Biochemist: A phenylalanine in a loop of the target meets two of the binder's loops at once. The target is a STAS/SEC14 domain-containing protein from Dehalobacter, possibly just one domain of it, and the binder is a nanobody, numbered sequentially rather than by an antibody scheme.

Target: MIYFSEKYVEIYWDEVNRAVVVIFKGYMSSEQLREAFEKTIECGLKYQAKKCLTDNRNFTTIRPDDQKWLEEVYIPKAARAGFTKIAQILPQNIIQKQVLNKLGTYTKSLIDFHYCESFEEAAAWLKKQ

Starting nanobody: QVQLVESGGGLVQAGGTLKLSCAASGSIAGAFIMAWYRQAPGKQRELVASILFFNVKKYADSVKGRFTISKDNAENTLYLRMNSLKPEDTAVYYCKAIYMVDGKGYDYWGQGTQVTVSS

The predicted pose of the binder on its target:
Amino acid sequence: MIYFSEKYVEIYWDEVNRAVVVIFKGYMSSEQLREAFEKTIECGLKYQAKKCLTDNRNFTTIRPDDQKWLEEVYIPKAARAGFTKIAQILPQNIIQKQVLNKLGTYTKSLIDFHYCESFEEAAAWLKKQ
Amino acid sequence: QVQLVESGGGLVQAGGTLKLSCAASGSIAGAFIMAWYRQAPGKQRELVASILFFNVKKYADSVKGRFTISKDNAENTLYLRMNSLKPEDTAVYYCKAIYMVDGKGYDYWGQGTQVTVSS
């Protein structure tokens, strides 16, 4: 069920996997990026979601101020909204994602992140959660 | 182009502390992943710690609780604070940064800094 759709992002509720799905479609201004992430939380609240799937295959590295906002504002807000599991599909040419997943998390993050190469892999992981 | 230069290595006795720095030059805005690797003599390079998108910090089990990764975006610098060092931590330590442009990852490595932990 489509919740928010723009030329730069699509956000929908996946009833089968009970997850908010976010598909990035390329470049976003700071305003568009922050709106997309706020809409992700809104969708999660509407469906009482605990799980999110983020497709980053067309993502582009963002400005340092937006990175800081995501780390310091968005993640705590997403955790308070109920998100506990986020599967992330990484783009091609990234280092082996299985190595990243084997590392333990120490940083007091309330959200567990898993890194995947495809939608099928991300959905499979989310089902086990 | 990004260049990464590590510093802060050296000789330290077991139980000691070191702080490694990785200074970035050029436009190091918003790296998607930053990481520290190490390579001990006769061994393969291994991932030690990383900061991922959303400032998620991950550590190898062998260093968890002893090492702390951090970054200072204003100074374009990645850090690794290493406490309670053991002889097994002896290695060349490498900094890595990964950037995303149009869905493609571009990675850069530093030249490495030697850490030697004596018993």

Structural biologist: That is target F59, which lies against binder F32 in CDR1 and F53 in CDR2, while its backbone pairs with CDR3. Every structure and binding effect here is computed, not measured.

Biochemist: Each step modifies the best design so far, the incumbent. Is F54V with M100H harmful or helpful?

Structural biologist: Very harmful, the prediction says. No reliable complex emerges. In CDR2, F54 had filled a largely hydrophobic pocket of target F37, L70, Y74, I75, Q88 and F113; in CDR3, M100 lay against target P91 and I94. Valine may underfill the pocket, though either swap could be responsible.

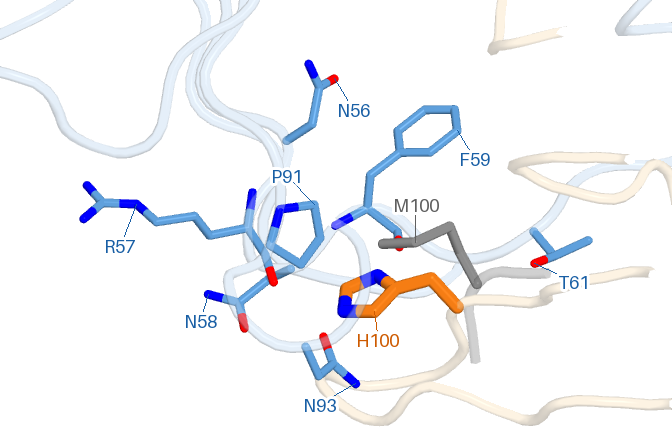
M100H near target F59, T61 and P91, with the old side chain gray, the new one orange and target residues blue. Dashes in these pictures mark polar contacts in a single prediction; the text goes by what most predictions agree on, which may be fewer bonds.

Biochemist: What would you expect G30A, D102R and K104R to do to binding?

Structural biologist: Probably strengthen it, making this the incumbent. In CDR1, G30 only grazed the target; A30 pairs its backbone with target I62 and rests against P64 and Q67. In CDR3, R102 keeps the backbone hydrogen bond to target T60 and adds one to F59, while R104 makes no lasting contact. Better backbone pairing may explain the gain, but no swap is isolated.

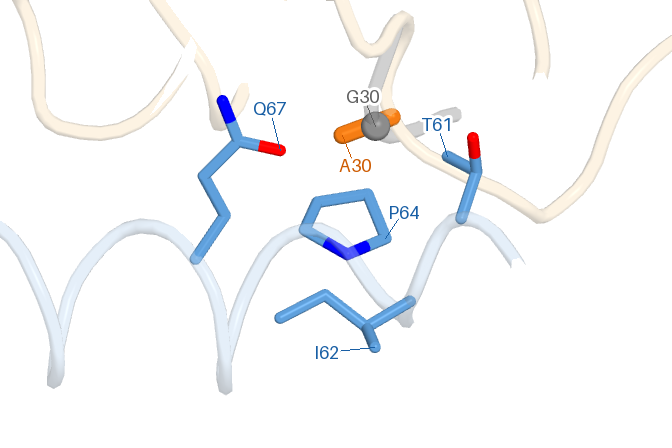
G30A beside target T61, I62, P64 and Q67.

Biochemist: Do A29L and I98N weaken or strengthen the grip?

Structural biologist: They weaken it in the model. Binder residue 29 trades target T61 for I62. In CDR3, I98 sat against target I94 and Q98, whereas asparagine only brushes I94, so lost hydrophobic contact is a plausible cause.

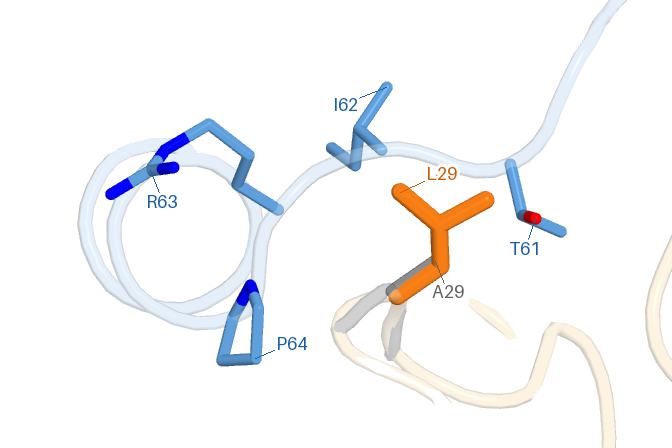
A29L beside target T61, I62 and P64.

Biochemist: Are V56R, Y59N and G103V likely to strengthen binding?

Structural biologist: No, they are predicted to weaken it greatly, leaving no dependable pose. In CDR2, V56 touched target F113, and Y59 lay on target Y106 while pairing with the G104 backbone. In CDR3, G103 paired with target F59. Both CDR2 swaps put polar groups by aromatic rings, and valine may restrict a backbone that needs glycine's freedom.

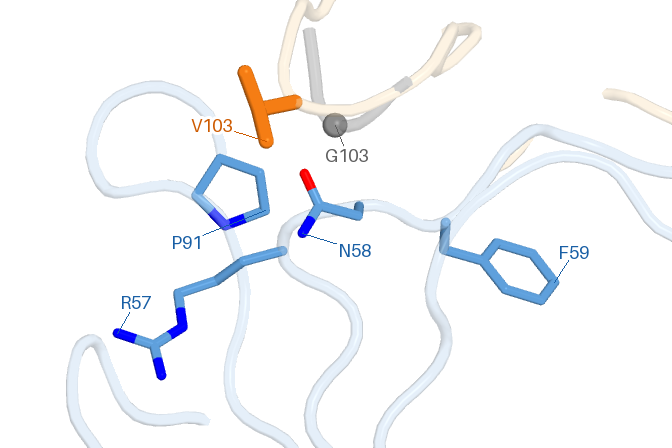
G103V laid onto the earlier pose, near target R57, N58 and F59.

Biochemist: Is S50R with N55R harmful or helpful?

Structural biologist: Very harmful, by the prediction, and the binder finds no settled position. Both sit in CDR2, where S50 skimmed target Q98, L100 and L103, and N55 touched target E71. Arginine might suit the glutamate, but seems too long and charged for the space by those leucines.

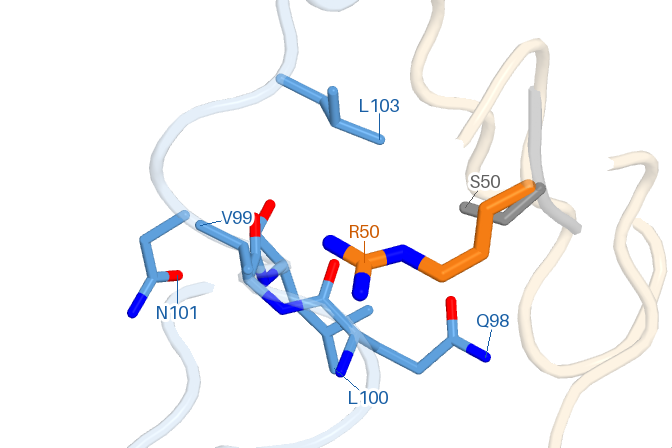
S50R laid onto the earlier pose, near target Q98, L100 and L103.

Biochemist: What would you expect from A30G, N55G and R102D?

Structural biologist: Probably weaker binding. G30 keeps its backbone bond to target I62 but loses P64 and Q67, and G55 hardly reaches target E71. Binder residues 102 and 103 both stop pairing with target F59. New backbone bonds elsewhere, to target Q67 and N93, apparently cannot compensate.

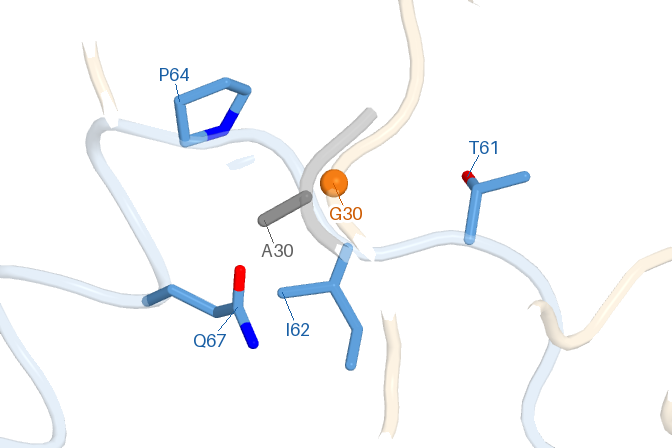
A30G beside target I62, P64 and Q67.

Biochemist: Do A29D and F54W weaken or strengthen the grip?

Structural biologist: They weaken it sharply in the model, with no trustworthy pose. Aspartate brings a charge to where A29 touched target T61, and tryptophan may be too bulky for the pocket that held F54.

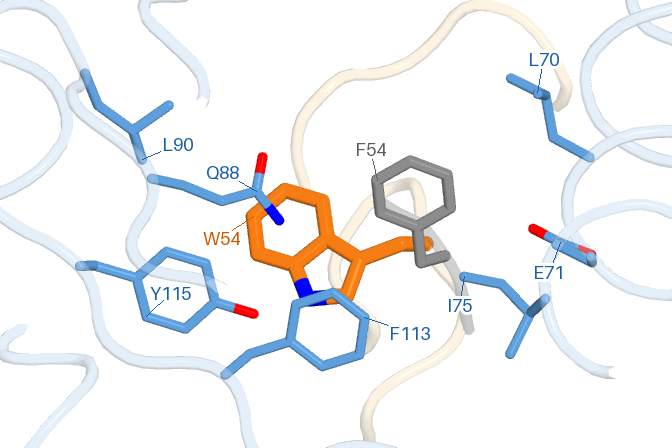
F54W laid onto the earlier pose, among target L70, I75 and F113.

Biochemist: Are I28L and A30L, both in CDR1, likely to strengthen binding?

Structural biologist: No, a large loss is predicted. Binder residue 28 loses its faint contact with target R63 and P64. L30 gives up the backbone bond to target I62 and only grazes T61 and Q67, and R102 unpairs from target F59. Leucine at 30 probably keeps the backbones too far apart.

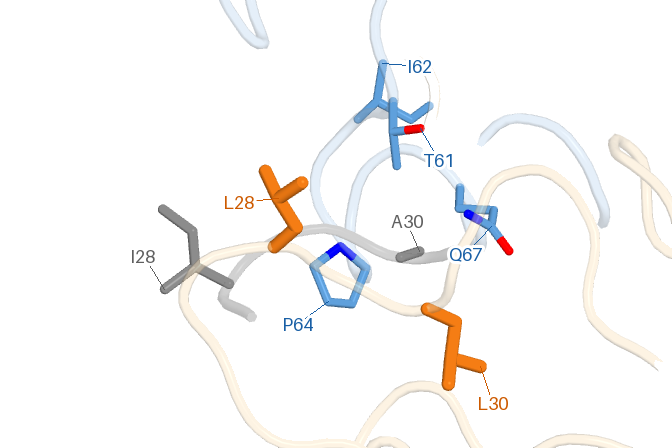
A30L and I28L near target I62, P64 and Q67.

Biochemist: Is F53M with K58F harmful or helpful?

Structural biologist: Helpful, the prediction says, and this becomes the incumbent. In CDR2, M53 keeps target F59 and L70 but releases I62 and Q67. F58 keeps target L100 and exchanges L103 and a hydrogen bond to T105 for contact with Y106. Binder V56 also reaches target Y115, and M100 reaches F59. A ring may suit these hydrophobic neighbours better than lysine, though the credit cannot be divided.

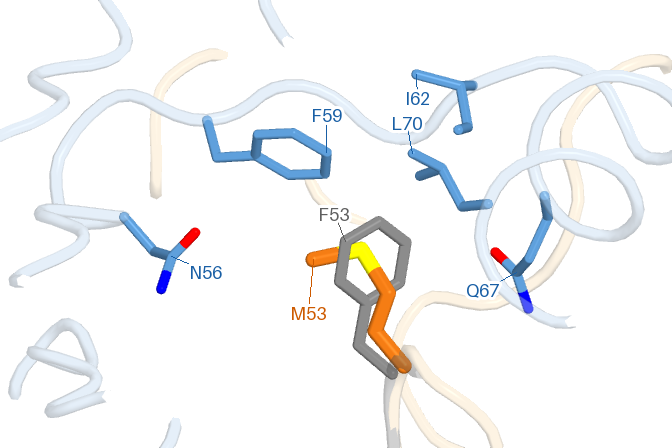
F53M among target F59, I62, Q67 and L70.

Biochemist: What would you expect from F54Y and G103R?

Structural biologist: Probably much weaker binding. Y54 retains the pocket contacts and adds target Y74. R103 hydrogen-bonds to target N58 but loses glycine's backbone bonds to F59 and N93, and R102 lets go of target F59 and T60. The contacts point toward disrupted CDR3 pairing, although burying tyrosine's hydroxyl could cost something too.

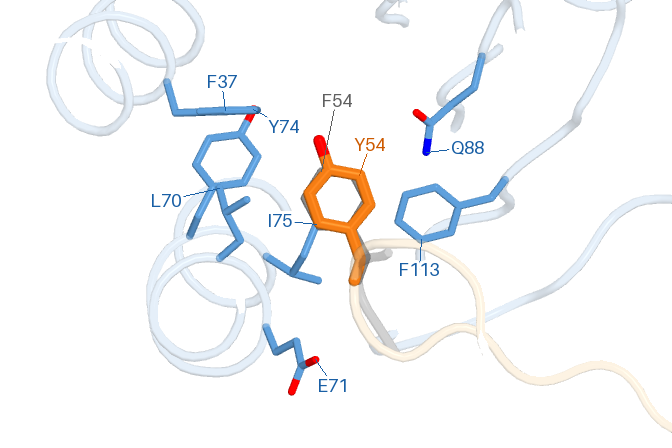
F54Y among target F37, L70, Y74, I75 and F113.

Biochemist: Do Y99F and G103Y weaken or strengthen the grip?

Structural biologist: They weaken it severely in the model, and no convincing complex forms. In CDR3, Y99 only brushed target T61, whereas G103 bonded to target F59 and N93. Replacing the glycine is the likelier problem.

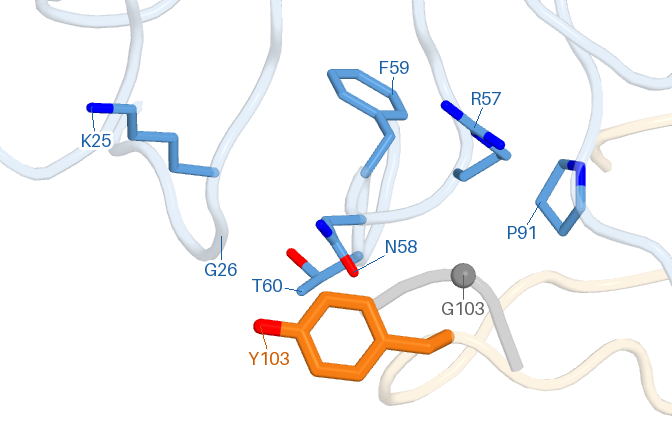
G103Y near target N58, F59 and T60.

Biochemist: Are F54R and R104Q likely to strengthen binding?

Structural biologist: No, they are expected to weaken it greatly, and the pose is undetermined. R104 hardly touched target N93, so suspicion falls on putting a charge where F54 met target F37, L70, I75 and F113.

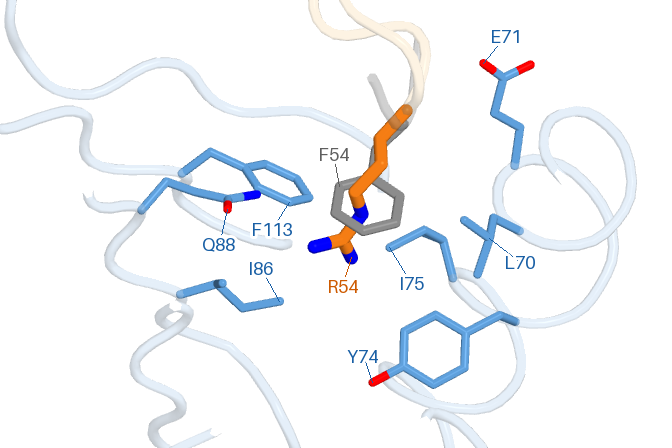
F54R laid onto the earlier pose, among target L70, I75 and F113.

Biochemist: Is M100A with R102D harmful or helpful?

Structural biologist: Very harmful, as predicted here. A100 keeps its backbone bonds to target T61 but loses the side-chain contact with F59, P91 and I94. D102 still bonds to target F59 and T60, but drops arginine's contacts with K25 and G26. Binder D107 also loses its salt bridge to target K97. Backbone pairing alone seems insufficient.

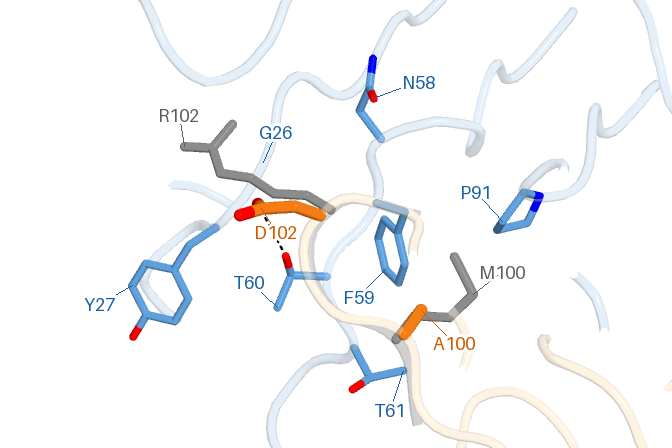
R102D and M100A near target G26, F59, T60, T61 and P91.

Biochemist: What would you expect from F32Y and K57T?

Structural biologist: Probably stronger binding, so this is the new incumbent. Y32 stays on target F59 and L90 while releasing T61. In CDR2, K57 merely skimmed target Y106, but T57 hydrogen-bonds to that residue's backbone and, through its own backbone, to target T107. Framework N73 gains a bond to target Q67. The new bonds may explain the gain, though neither swap is tested alone.

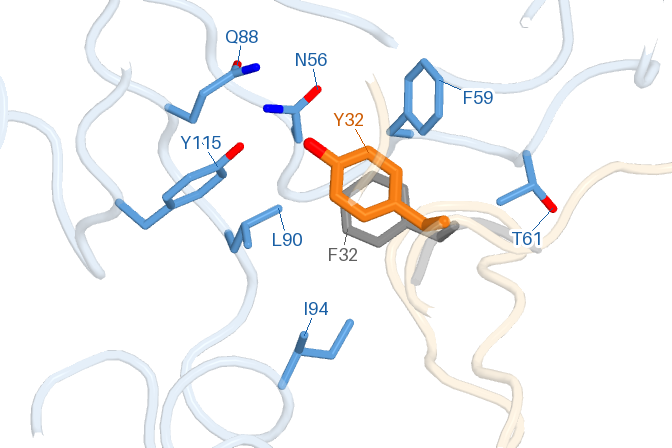
F32Y beside target F59, T61 and L90.

Biochemist: Do F54H and G103E weaken or strengthen the grip?

Structural biologist: They weaken it drastically in the model, leaving no credible pose. F54 had its hydrophobic pocket and a backbone bond to target E71, and G103 paired with target F59. Histidine may be too polar for the pocket, and glutamate may upset the pairing.

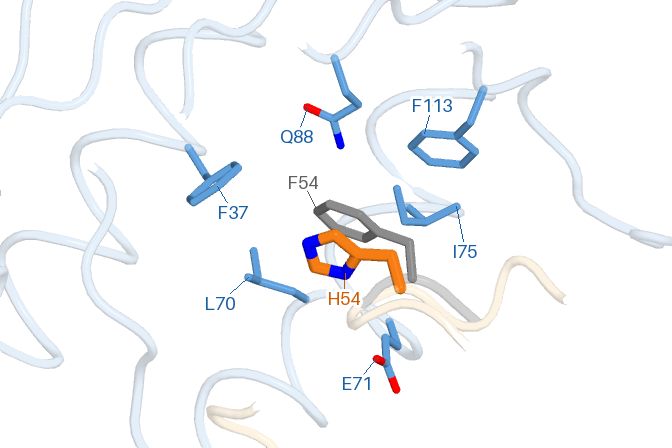
F54H laid onto the earlier pose, among target F37, L70, I75 and F113.

Biochemist: Are Y32F and R102D likely to strengthen binding?

Structural biologist: No, a steep drop is predicted, without a reliable pose. Y32 lay on target F59 and L90, and R102 bonded to target F59 and T60. Yet the starting nanobody docked with both F32 and D102, so contacts do not explain this collapse.

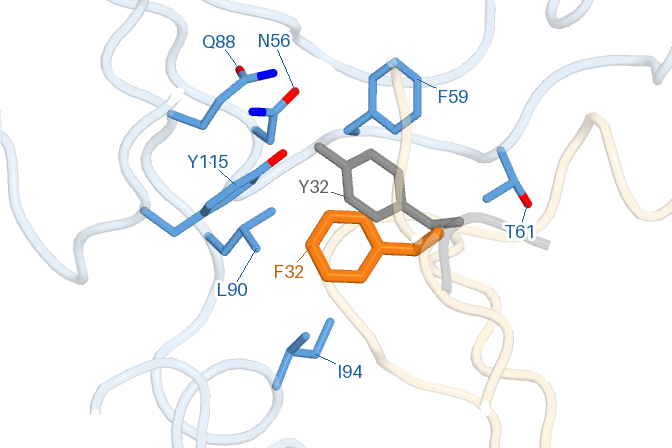
Y32F laid onto the earlier pose, near target F59 and L90.

Biochemist: Is Y32T with G105T harmful or helpful?

Structural biologist: Very harmful, the prediction says. T32 no longer holds target F59 or L90, and in CDR3, T105 loses glycine's slight touch on target I94. Binder A29 and A30 lose their contacts too, suggesting that the ring at 32 helps seat CDR1.

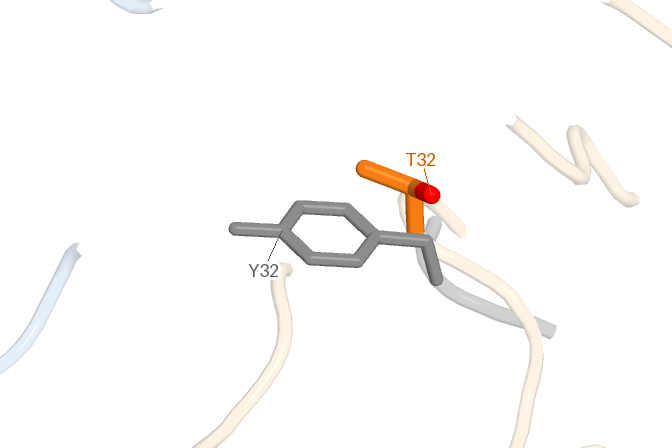
Y32T with the old binder laid onto the new pose, and no target residue close enough to draw.

Biochemist: Which design is best overall?

Structural biologist: The incumbent carrying G30A, F32Y, F53M, K57T, K58F, D102R and K104R. It is predicted to bind far better than the start, with a confidently modelled interface.

Final nanobody: QVQLVESGGGLVQAGGTLKLSCAASGSIAAAYIMAWYRQAPGKQRELVASILMFNVTFYADSVKGRFTISKDNAENTLYLRMNSLKPEDTAVYYCKAIYMVRGRGYDYWGQGTQVTVSS

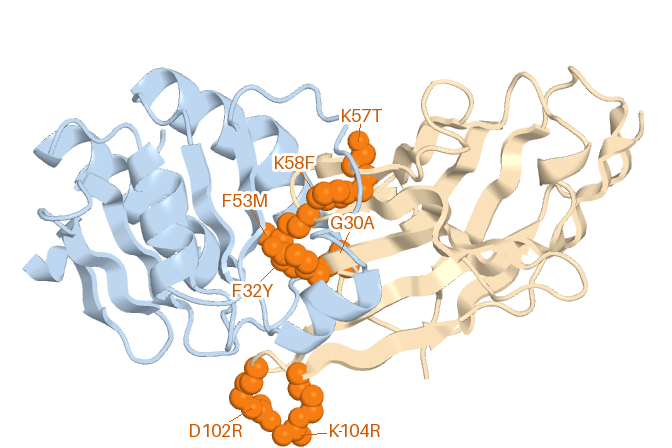
The whole final complex, with the target pale blue, the binder pale orange and side chains that differ from the start as orange spheres.

Biochemist: So what does this target want from a binder?

Structural biologist: The predictions favor backbone pairing along target F59 to I62, supplied by binder A30, M100, R102 and G103. That suggests alanine at 30, a long hydrophobic side chain at 100, arginine at 102 and glycine at 103. They favor phenylalanine at binder 54 for the pocket of target F37, L70, I75 and F113, and an aromatic ring at 32 with methionine at 53 against target F59. Near target L100 to T107, they favor hydrogen-bonding threonine at binder 57 and phenylalanine at 58.

They disfavor replacing binder F54 or G103, adding bulk at 30, shrinking 32 or 100, returning to aspartate at 102, and putting charges against hydrophobic patches. Since every swap came with others, each preference remains an inference.